# Substitutions in a nanobody against FeoA

The nanobody covers a patch of FeoA where strands lie beside a helix. This surface offers exposed backbone, a cluster of aromatic and aliphatic side chains, and two glutamates. The target, from Niveibacterium, belongs to a ferrous iron transport system.

Target sequence: MSPNEMRLADAVPGDTVRFRGFDATLETMLQDQFLAYGIAIGQQLKVLQQRPLTMILCDHTELAVETVVAQAMVVAPV

Starting nanobody: DVQLVESGGGLVQAGGSLRLSCAASGFTVSDYIMYWGRQAPGKGREWVSFIKPRGGSTAYASSVKGRFTISRDNAKNTLYLQMNNLKPEDTALYYCAKAGIPGRGITDISWGQGTQVTVSS

Predicted structure:
């Protein structure tokens, strides 16, 4: 993981981050679900909350991401 | 259609109690992580409590722990927040949300419109 990169689950609420990809262990079907919400590499995500799970804003859609999945998502600060 | 309708808010004296309800339709409450949040005037949204599916654990923000109790009635498809020993700083718009399903990975969040709770000193 590059020096600038972090896991989505570790991002601070209020921050905007850019999606860089998934951990190699994440299933393809789950990756397809993220693409259906528009979360492709390069997509900006605003971190809303980390409790009860990782809540993000992607464009105009508020989404809940299970914490274990957010731990497998690599992001970078914008 | 997913709908969440909060009720039970109102004006109450400090030290008093209220019970909020969140009537849900279009989905089964016991299948989801359900959540109470609040927003005080001039402040951002603050999580209050959540409950995990099917008899799962509950959690509370430190500011309400010991005073508030989240529960649900699966037969009525309704989420509750019992609020005791209310304080002026609890004054806020309280709203419920359908957050996520364990194992789904990612889901839309659905919010209710909220019910106002005002605690006078």
């Amino acid at each position: 993981m590059s020096p600038n990169e972090m896991r989505l689950a570790d991002a601070v609420p209020g921050d905007t981050v850019r999606f860089r990809g998934f951990d190699a262990t994440l299933e393809t079907m789950l990756q397809d679900q993220f693409l259906a919400y528009g979360i492709a590499i390069g997509q900006q995500l605003k971190v809303l909350q980390q409790r009860p799970l990782t809540m993000i804003l992607c464009d105009h859609t508020e989404l809940a991401v299970e914490t274990v999945v957010a731990q497998a998502m690599v992001v970078a600060p914008v | 259609d997913v709908q969440l309708v909060e009720s039970g808010g109102g004006l109450v004296q400090a030290g008093g109690s209220l019970r909020l309800s969140c009537a849900a339709s279009g989905f089964t409450v016991s299948d989801y992580i359900m959540y109470w949040g609040r927003q005080a005037p001039g402040k951002g949204r603050e999580w209050v409590s959540f409950i995990k599916p099917r008899g799962g654990s509950t959690a509370y923000a430190s500011s309400v722990k010991g005073r508030f109790t989240i529960s649900r009635d699966n037969a009525k498809n309704t989420l509750y927040l019992q609020m005791n020993n209310l304080k002026p700083e609890d004054t806020a718009l309280y709203y419920c949300a359908k957050a996520g399903i364990p194992g789904r990975g990612i889901t839309d969040i659905s919010w209710g419109q909220g019910t106002q709770v005002t605690v006078s000193s």

All structures and binding effects here come from computation rather than experiment. Residues are numbered sequentially along each chain, not by an antibody scheme.

In the starting model, the nanobody's third binding loop, CDR3, forms backbone hydrogen bonds with target Glu62, Ala64 and Glu66, while CDR1 and CDR2 meet target Pro52. Every substitution is in the nanobody, and each design is built on and compared with the current lead, initially this starting sequence.

## Gly56Asp

Gly56Asp leaves computed binding about the same and is not kept. Neither residue at this CDR2 position makes a lasting contact with the target, which probably explains the indifference.

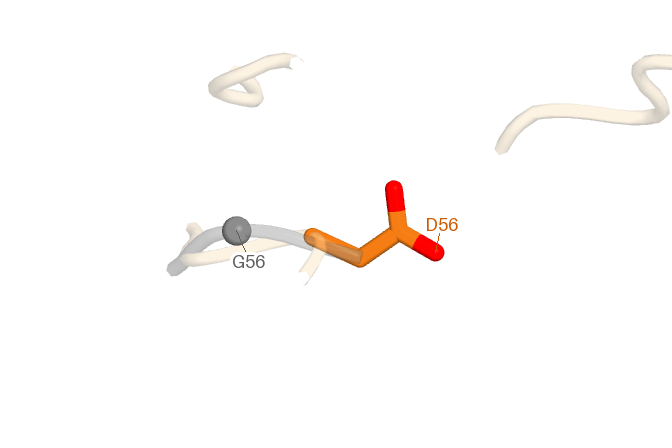
Gly56Asp, with the old residue in gray and the new in orange; target residues, blue in close-ups, are too distant to appear. Dashes in these pictures mark polar contacts in a single prediction; some don't hold up in repeat predictions, and the text doesn't count them.

## Arg104Gly

Arg104Gly scores about level with the current lead, which stays in place. The CDR3 arginine only grazes target Leu30, Gln33 and Glu66, suggesting little to lose, although the glycine variant cannot be placed reliably.

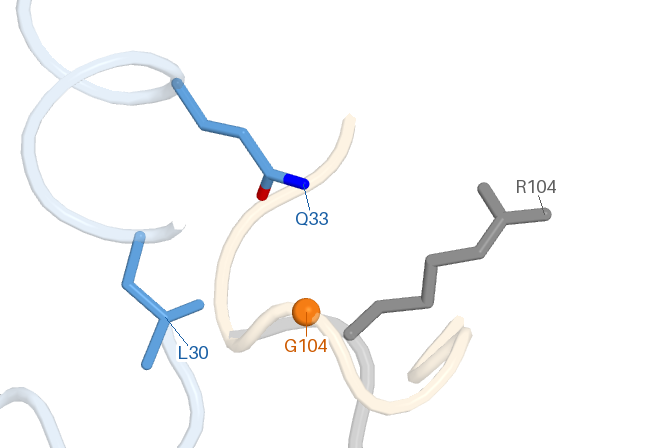
Arg104Gly beside target Leu30 and Gln33.

## Ile33Asp + Gly56Asp + Arg104Glu

Ile33Asp + Gly56Asp + Arg104Glu is predicted to boost binding and becomes the current lead. In CDR1, Ile33 rests on target Pro52, whereas Asp33 meets target Leu53. Binder positions 56 and 104 still make little or no contact.

Nearby, binder Trp47 gains contact with target Pro52 and binder Phe50 with target Leu53, while binder Tyr35 loses its hold on target Gln49 and Pro52. This repacking may help, but this design alone cannot assign credit to one substitution.

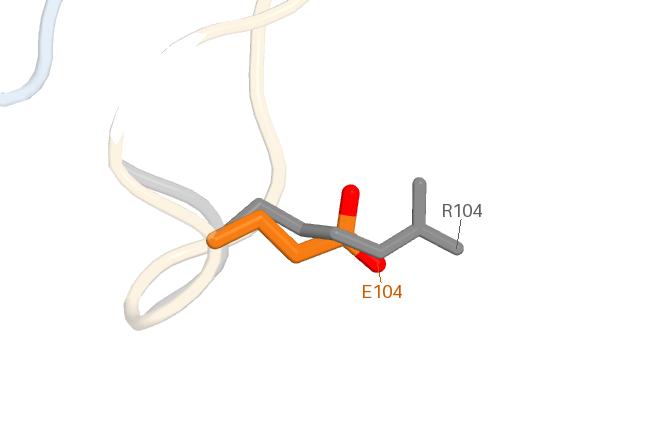
Arg104Glu, with no target residue near enough to draw.

## Phe50Met

With Phe50Met, computed binding goes up, and the substitution is carried forward. In CDR2, phenylalanine touches target Pro52 and Leu53, while methionine here touches only Leu53. Binder Asp33 also leaves Leu53, and binder Gly105 loses one hydrogen bond to target Glu66. A flexible side chain may fit this loop more comfortably, but the contacts do not explain the gain.

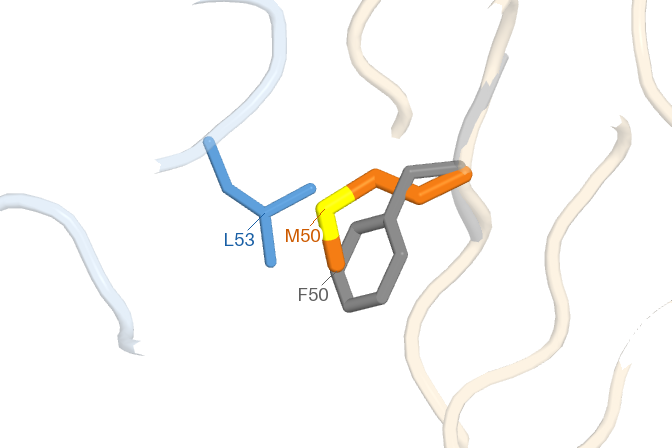
Phe50Met near target Leu53, with the previous binder laid onto the new pose.

## Ile106Leu

The Ile106Leu design is predicted to bind more weakly. Ile106 of CDR3 nestles among target Gln33, Phe34, Tyr37, Leu63 and Val65, between helix and strand. Leucine gains a backbone hydrogen bond to Gln33 but no longer packs against it or Val65. Both side chains are hydrophobic and equal in size, so the position of the branch appears to matter.

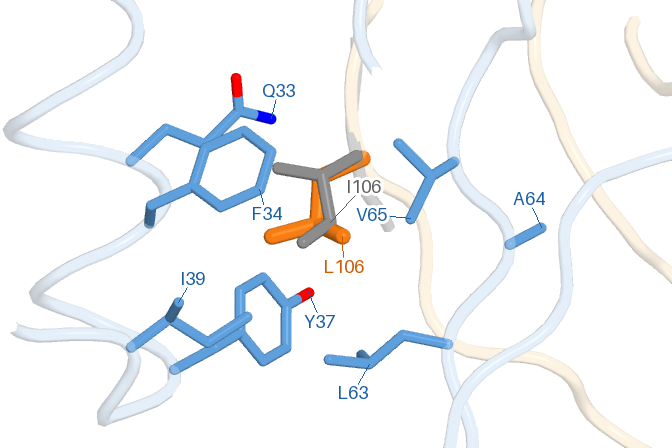
Ile106Leu among target Gln33, Phe34, Tyr37, Leu63 and Val65.

## Ala59His + Glu104Lys + Ile106Ser

Ala59His + Glu104Lys + Ile106Ser scores far below the current lead. Beforehand, binder Ala59 brushes target Pro52, binder Glu104 lies against target Glu66, and binder Ile106 fills the hydrophobic pocket. The variant has no dependable pose. Small, polar serine plausibly suits that pocket poorly, but the three effects cannot be separated.

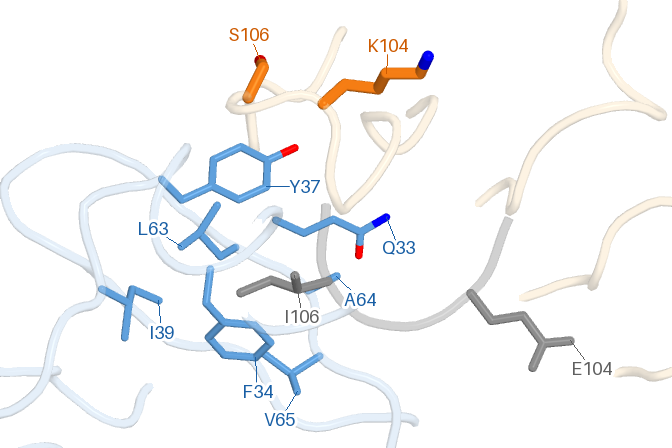
Ile106Ser and Glu104Lys laid onto the earlier pose, with target residues including Phe34, Tyr37 and Leu63.

## Lys52Glu

Lys52Glu is predicted to diminish binding. Lys52 in CDR2 forms a salt bridge with target Glu66, while glutamate finds no stable partner. Reversing the charge removes that attraction, the likely reason for the decline.

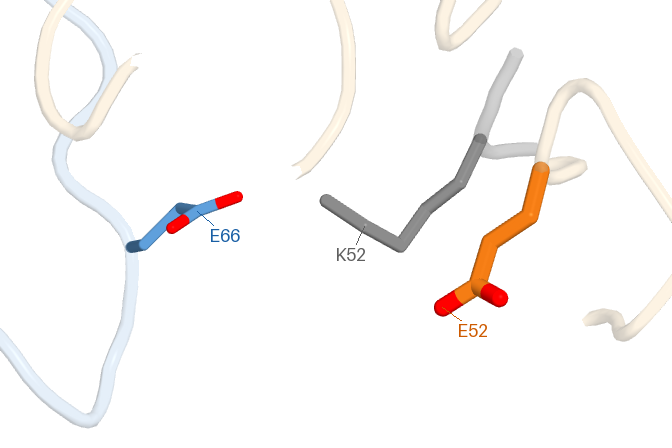
Lys52Glu and target Glu66.

## Ile101Leu

The predicted effect of Ile101Leu is negative. This CDR3 isoleucine lightly touches target Gln33 and Tyr37, and leucine keeps no consistent contact. Such faint interactions explain the result only in part.

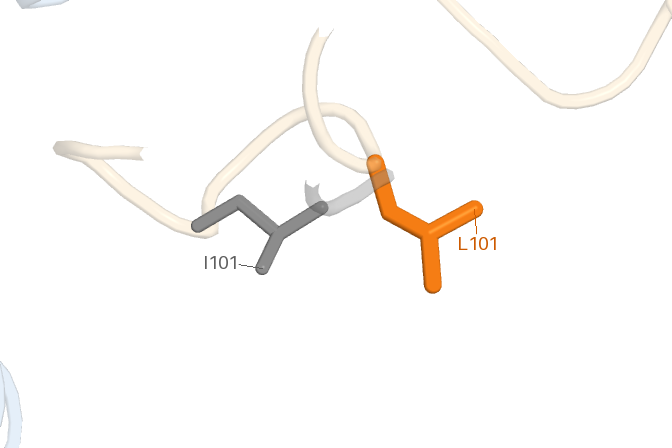
Ile101Leu, with the previous binder laid onto the new pose and no target residue within drawing range.

## Gly105Ile

Computed binding goes down with Gly105Ile. Both residues bond to the backbone of target Glu66, and isoleucine adds contacts with target Leu30, Gln33, Phe34 and Val69. Extra contact need not be favorable: a side chain here may crowd the interface or strain a CDR3 conformation that glycine adopts easily.

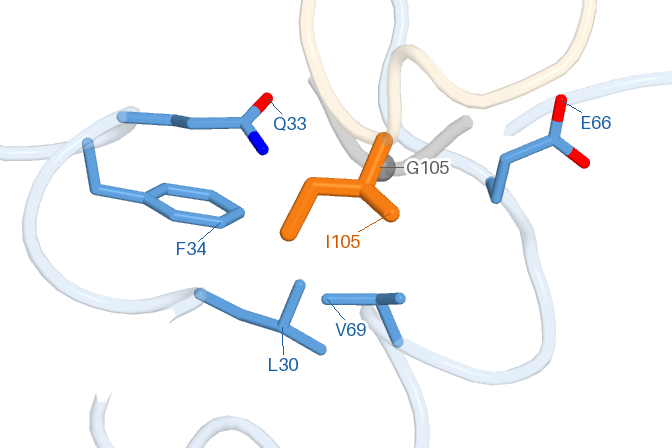
Gly105Ile among target Leu30, Gln33, Phe34, Glu66 and Val69.

## Ile106Asp

Ile106Asp is predicted to diminish binding sharply. Isoleucine sits in the pocket around target Phe34 and Leu63, whereas the aspartate variant cannot be positioned with confidence. Burying a carboxylate there would probably cost its hydration with little in return.

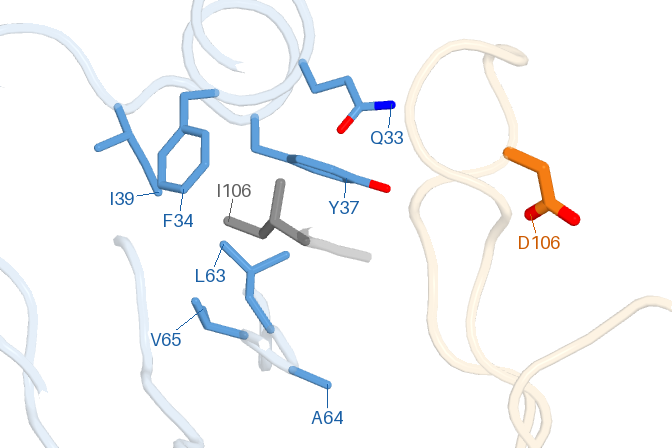
Ile106Asp laid onto the earlier pose, near target Phe34, Tyr37, Leu63 and Val65.

## Glu104Arg

The Glu104Arg design is predicted to bind much more tightly and becomes the current lead, restoring the starting residue. Glutamate presses against the like charge of target Glu66, while arginine merely skims target Leu30. Binder Ala59 and Ile101 also settle against target Pro52 and Gln33, respectively. Since arginine forms no salt bridge and glycine roughly matches it in the starting background, relief of repulsion is a likelier cause than new attraction.

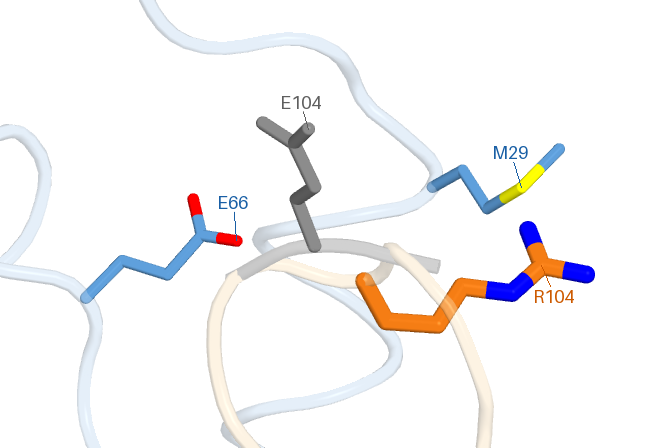
Glu104Arg with target Met29 and Glu66.

## Ile106Pro

Ile106Pro scores far below the current lead. Proline keeps most of isoleucine's pocket contacts but loses target Val65. The pose shifts, and despite some new contacts elsewhere, binder Trp47 leaves target Leu48 and Glu62. The ring may both underfill the pocket and distort the CDR3 backbone.

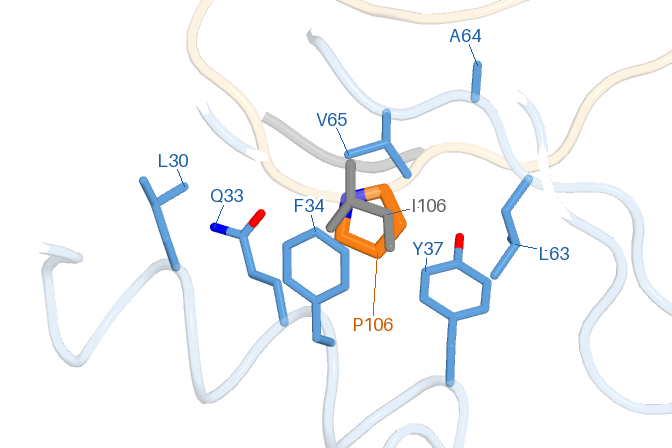
Ile106Pro with target Gln33, Phe34, Tyr37, Leu63 and Val65.

## Gly105Asp

The predicted effect of Gly105Asp is strongly negative. Aspartate retains glycine's backbone bond to target Glu66, touches target Leu30 and Val69, and forms hydrogen bonds with target Gln33, which now meets binder Arg104 in place of Ile101. These additions apparently cannot repay the cost of fitting a charged side chain beside nonpolar residues.

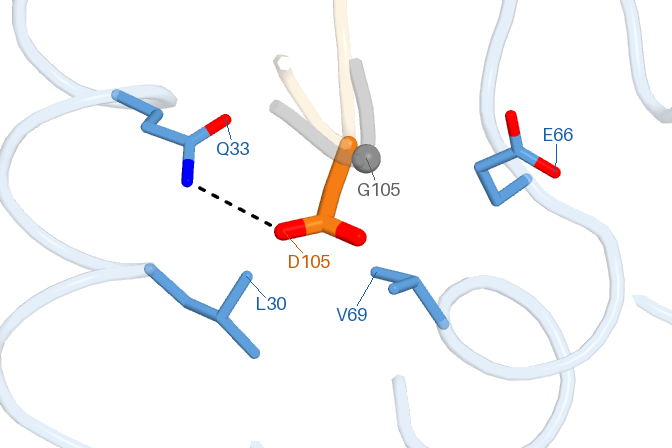
Gly105Asp near target Leu30, Gln33, Glu66 and Val69.

## Tyr35Gly + Ile106Phe + Ile109Thr

Computed binding goes down steeply with Tyr35Gly + Ile106Phe + Ile109Thr. In the current lead, binder Tyr35 covers target Leu53, binder Ile106 occupies the pocket, and binder Ile109 lies on target Met55 and Ala64. No trustworthy pose emerges for the variant. Lost packing at positions 35 and 109 and crowding at 106 could each contribute.

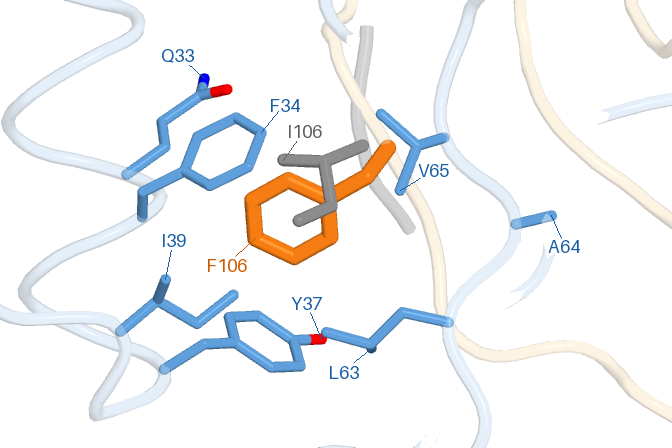
Ile106Phe among target Phe34, Tyr37, Leu63 and Val65.

## Gly105Lys

The Gly105Lys design is predicted to bind far more weakly. Lysine preserves the backbone bond to target Glu66, adds a salt bridge to it, and reaches target Leu30 and Val69. However, binder Trp47 loses target Leu48 and Glu62, and binder Ile101 loses target Gln33. With hydrophobic, acidic and basic replacements all disfavored, the common problem seems to be having a side chain at all.

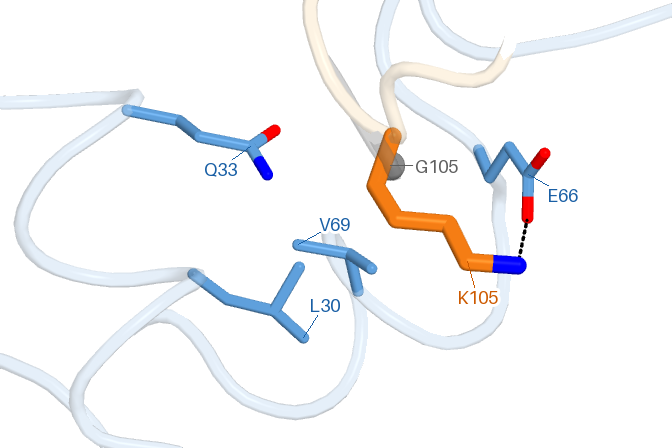
Gly105Lys beside target Leu30, Gln33, Glu66 and Val69.

## Arg104Phe

Arg104Phe scores below the current lead. Where arginine hardly touches target Leu30, phenylalanine leans on target Glu66, and binder Ile101 and Ile106 both lose contact with target Gln33. The ring may be a poor neighbor for a carboxylate and may unsettle the loop.

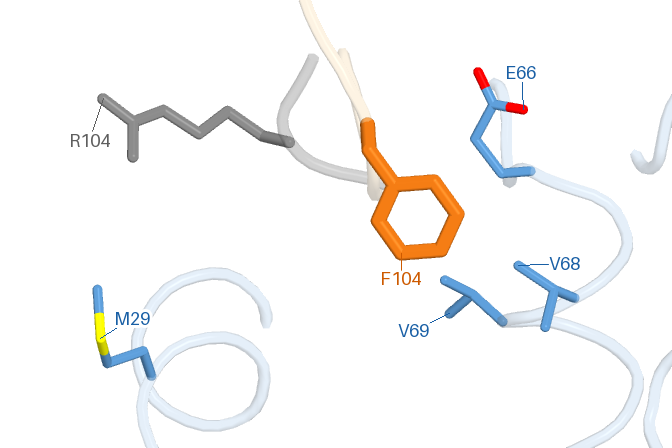
Arg104Phe with target Met29, Glu66, Val68 and Val69.

## Ile33Asp + Phe50Met + Gly56Asp

The best design of the series is the lead obtained with Glu104Arg. It differs from the start by Ile33Asp + Phe50Met + Gly56Asp and is predicted to bind far more tightly, with a confidently modelled interface.

Final nanobody: DVQLVESGGGLVQAGGSLRLSCAASGFTVSDYDMYWGRQAPGKGREWVSMIKPRGDSTAYASSVKGRFTISRDNAKNTLYLQMNNLKPEDTALYYCAKAGIPGRGITDISWGQGTQVTVSS

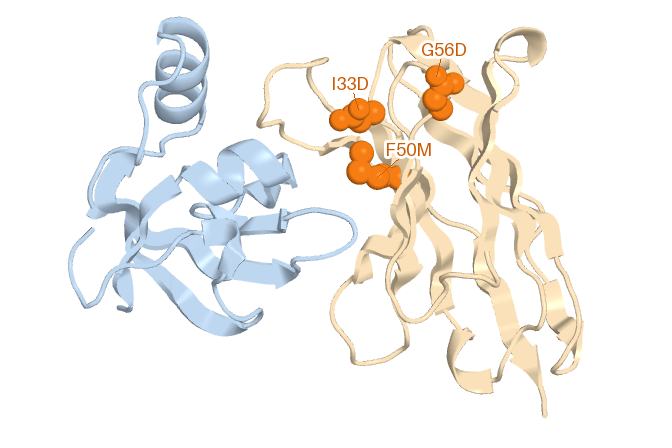
The final complex, with FeoA in pale blue, the nanobody in pale orange and the side chains that differ from the start as orange spheres.

## What FeoA asks of a binder

The predictions favor a CDR3 that pairs its backbone with the target, through binder Gly105 to target Glu66 and binder Thr107 to target Ala64. Glycine is preferred at position 105, and isoleucine at 106, where even leucine falls short in the hydrophobic pocket. Isoleucine also outranks leucine at 101, beside the target helix.

Around this core, the favored model places binder Tyr35, Trp47, Met50 and Ile109 over the surface around target Pro52, Leu53 and Met55, with methionine preferred to phenylalanine at 50. Positive side chains meet the target's glutamates: binder Lys52 pairs with Glu66 and binder Arg45 with Glu62, though only the first pairing is tested by substitution.

The predictions argue against glutamate at binder positions 52 and 104, near target Glu66, although binder Asp33 persists near the same charge. They also disfavor phenylalanine at 104, aspartate or proline at 106, and every side chain tried at 105, even those that add contacts.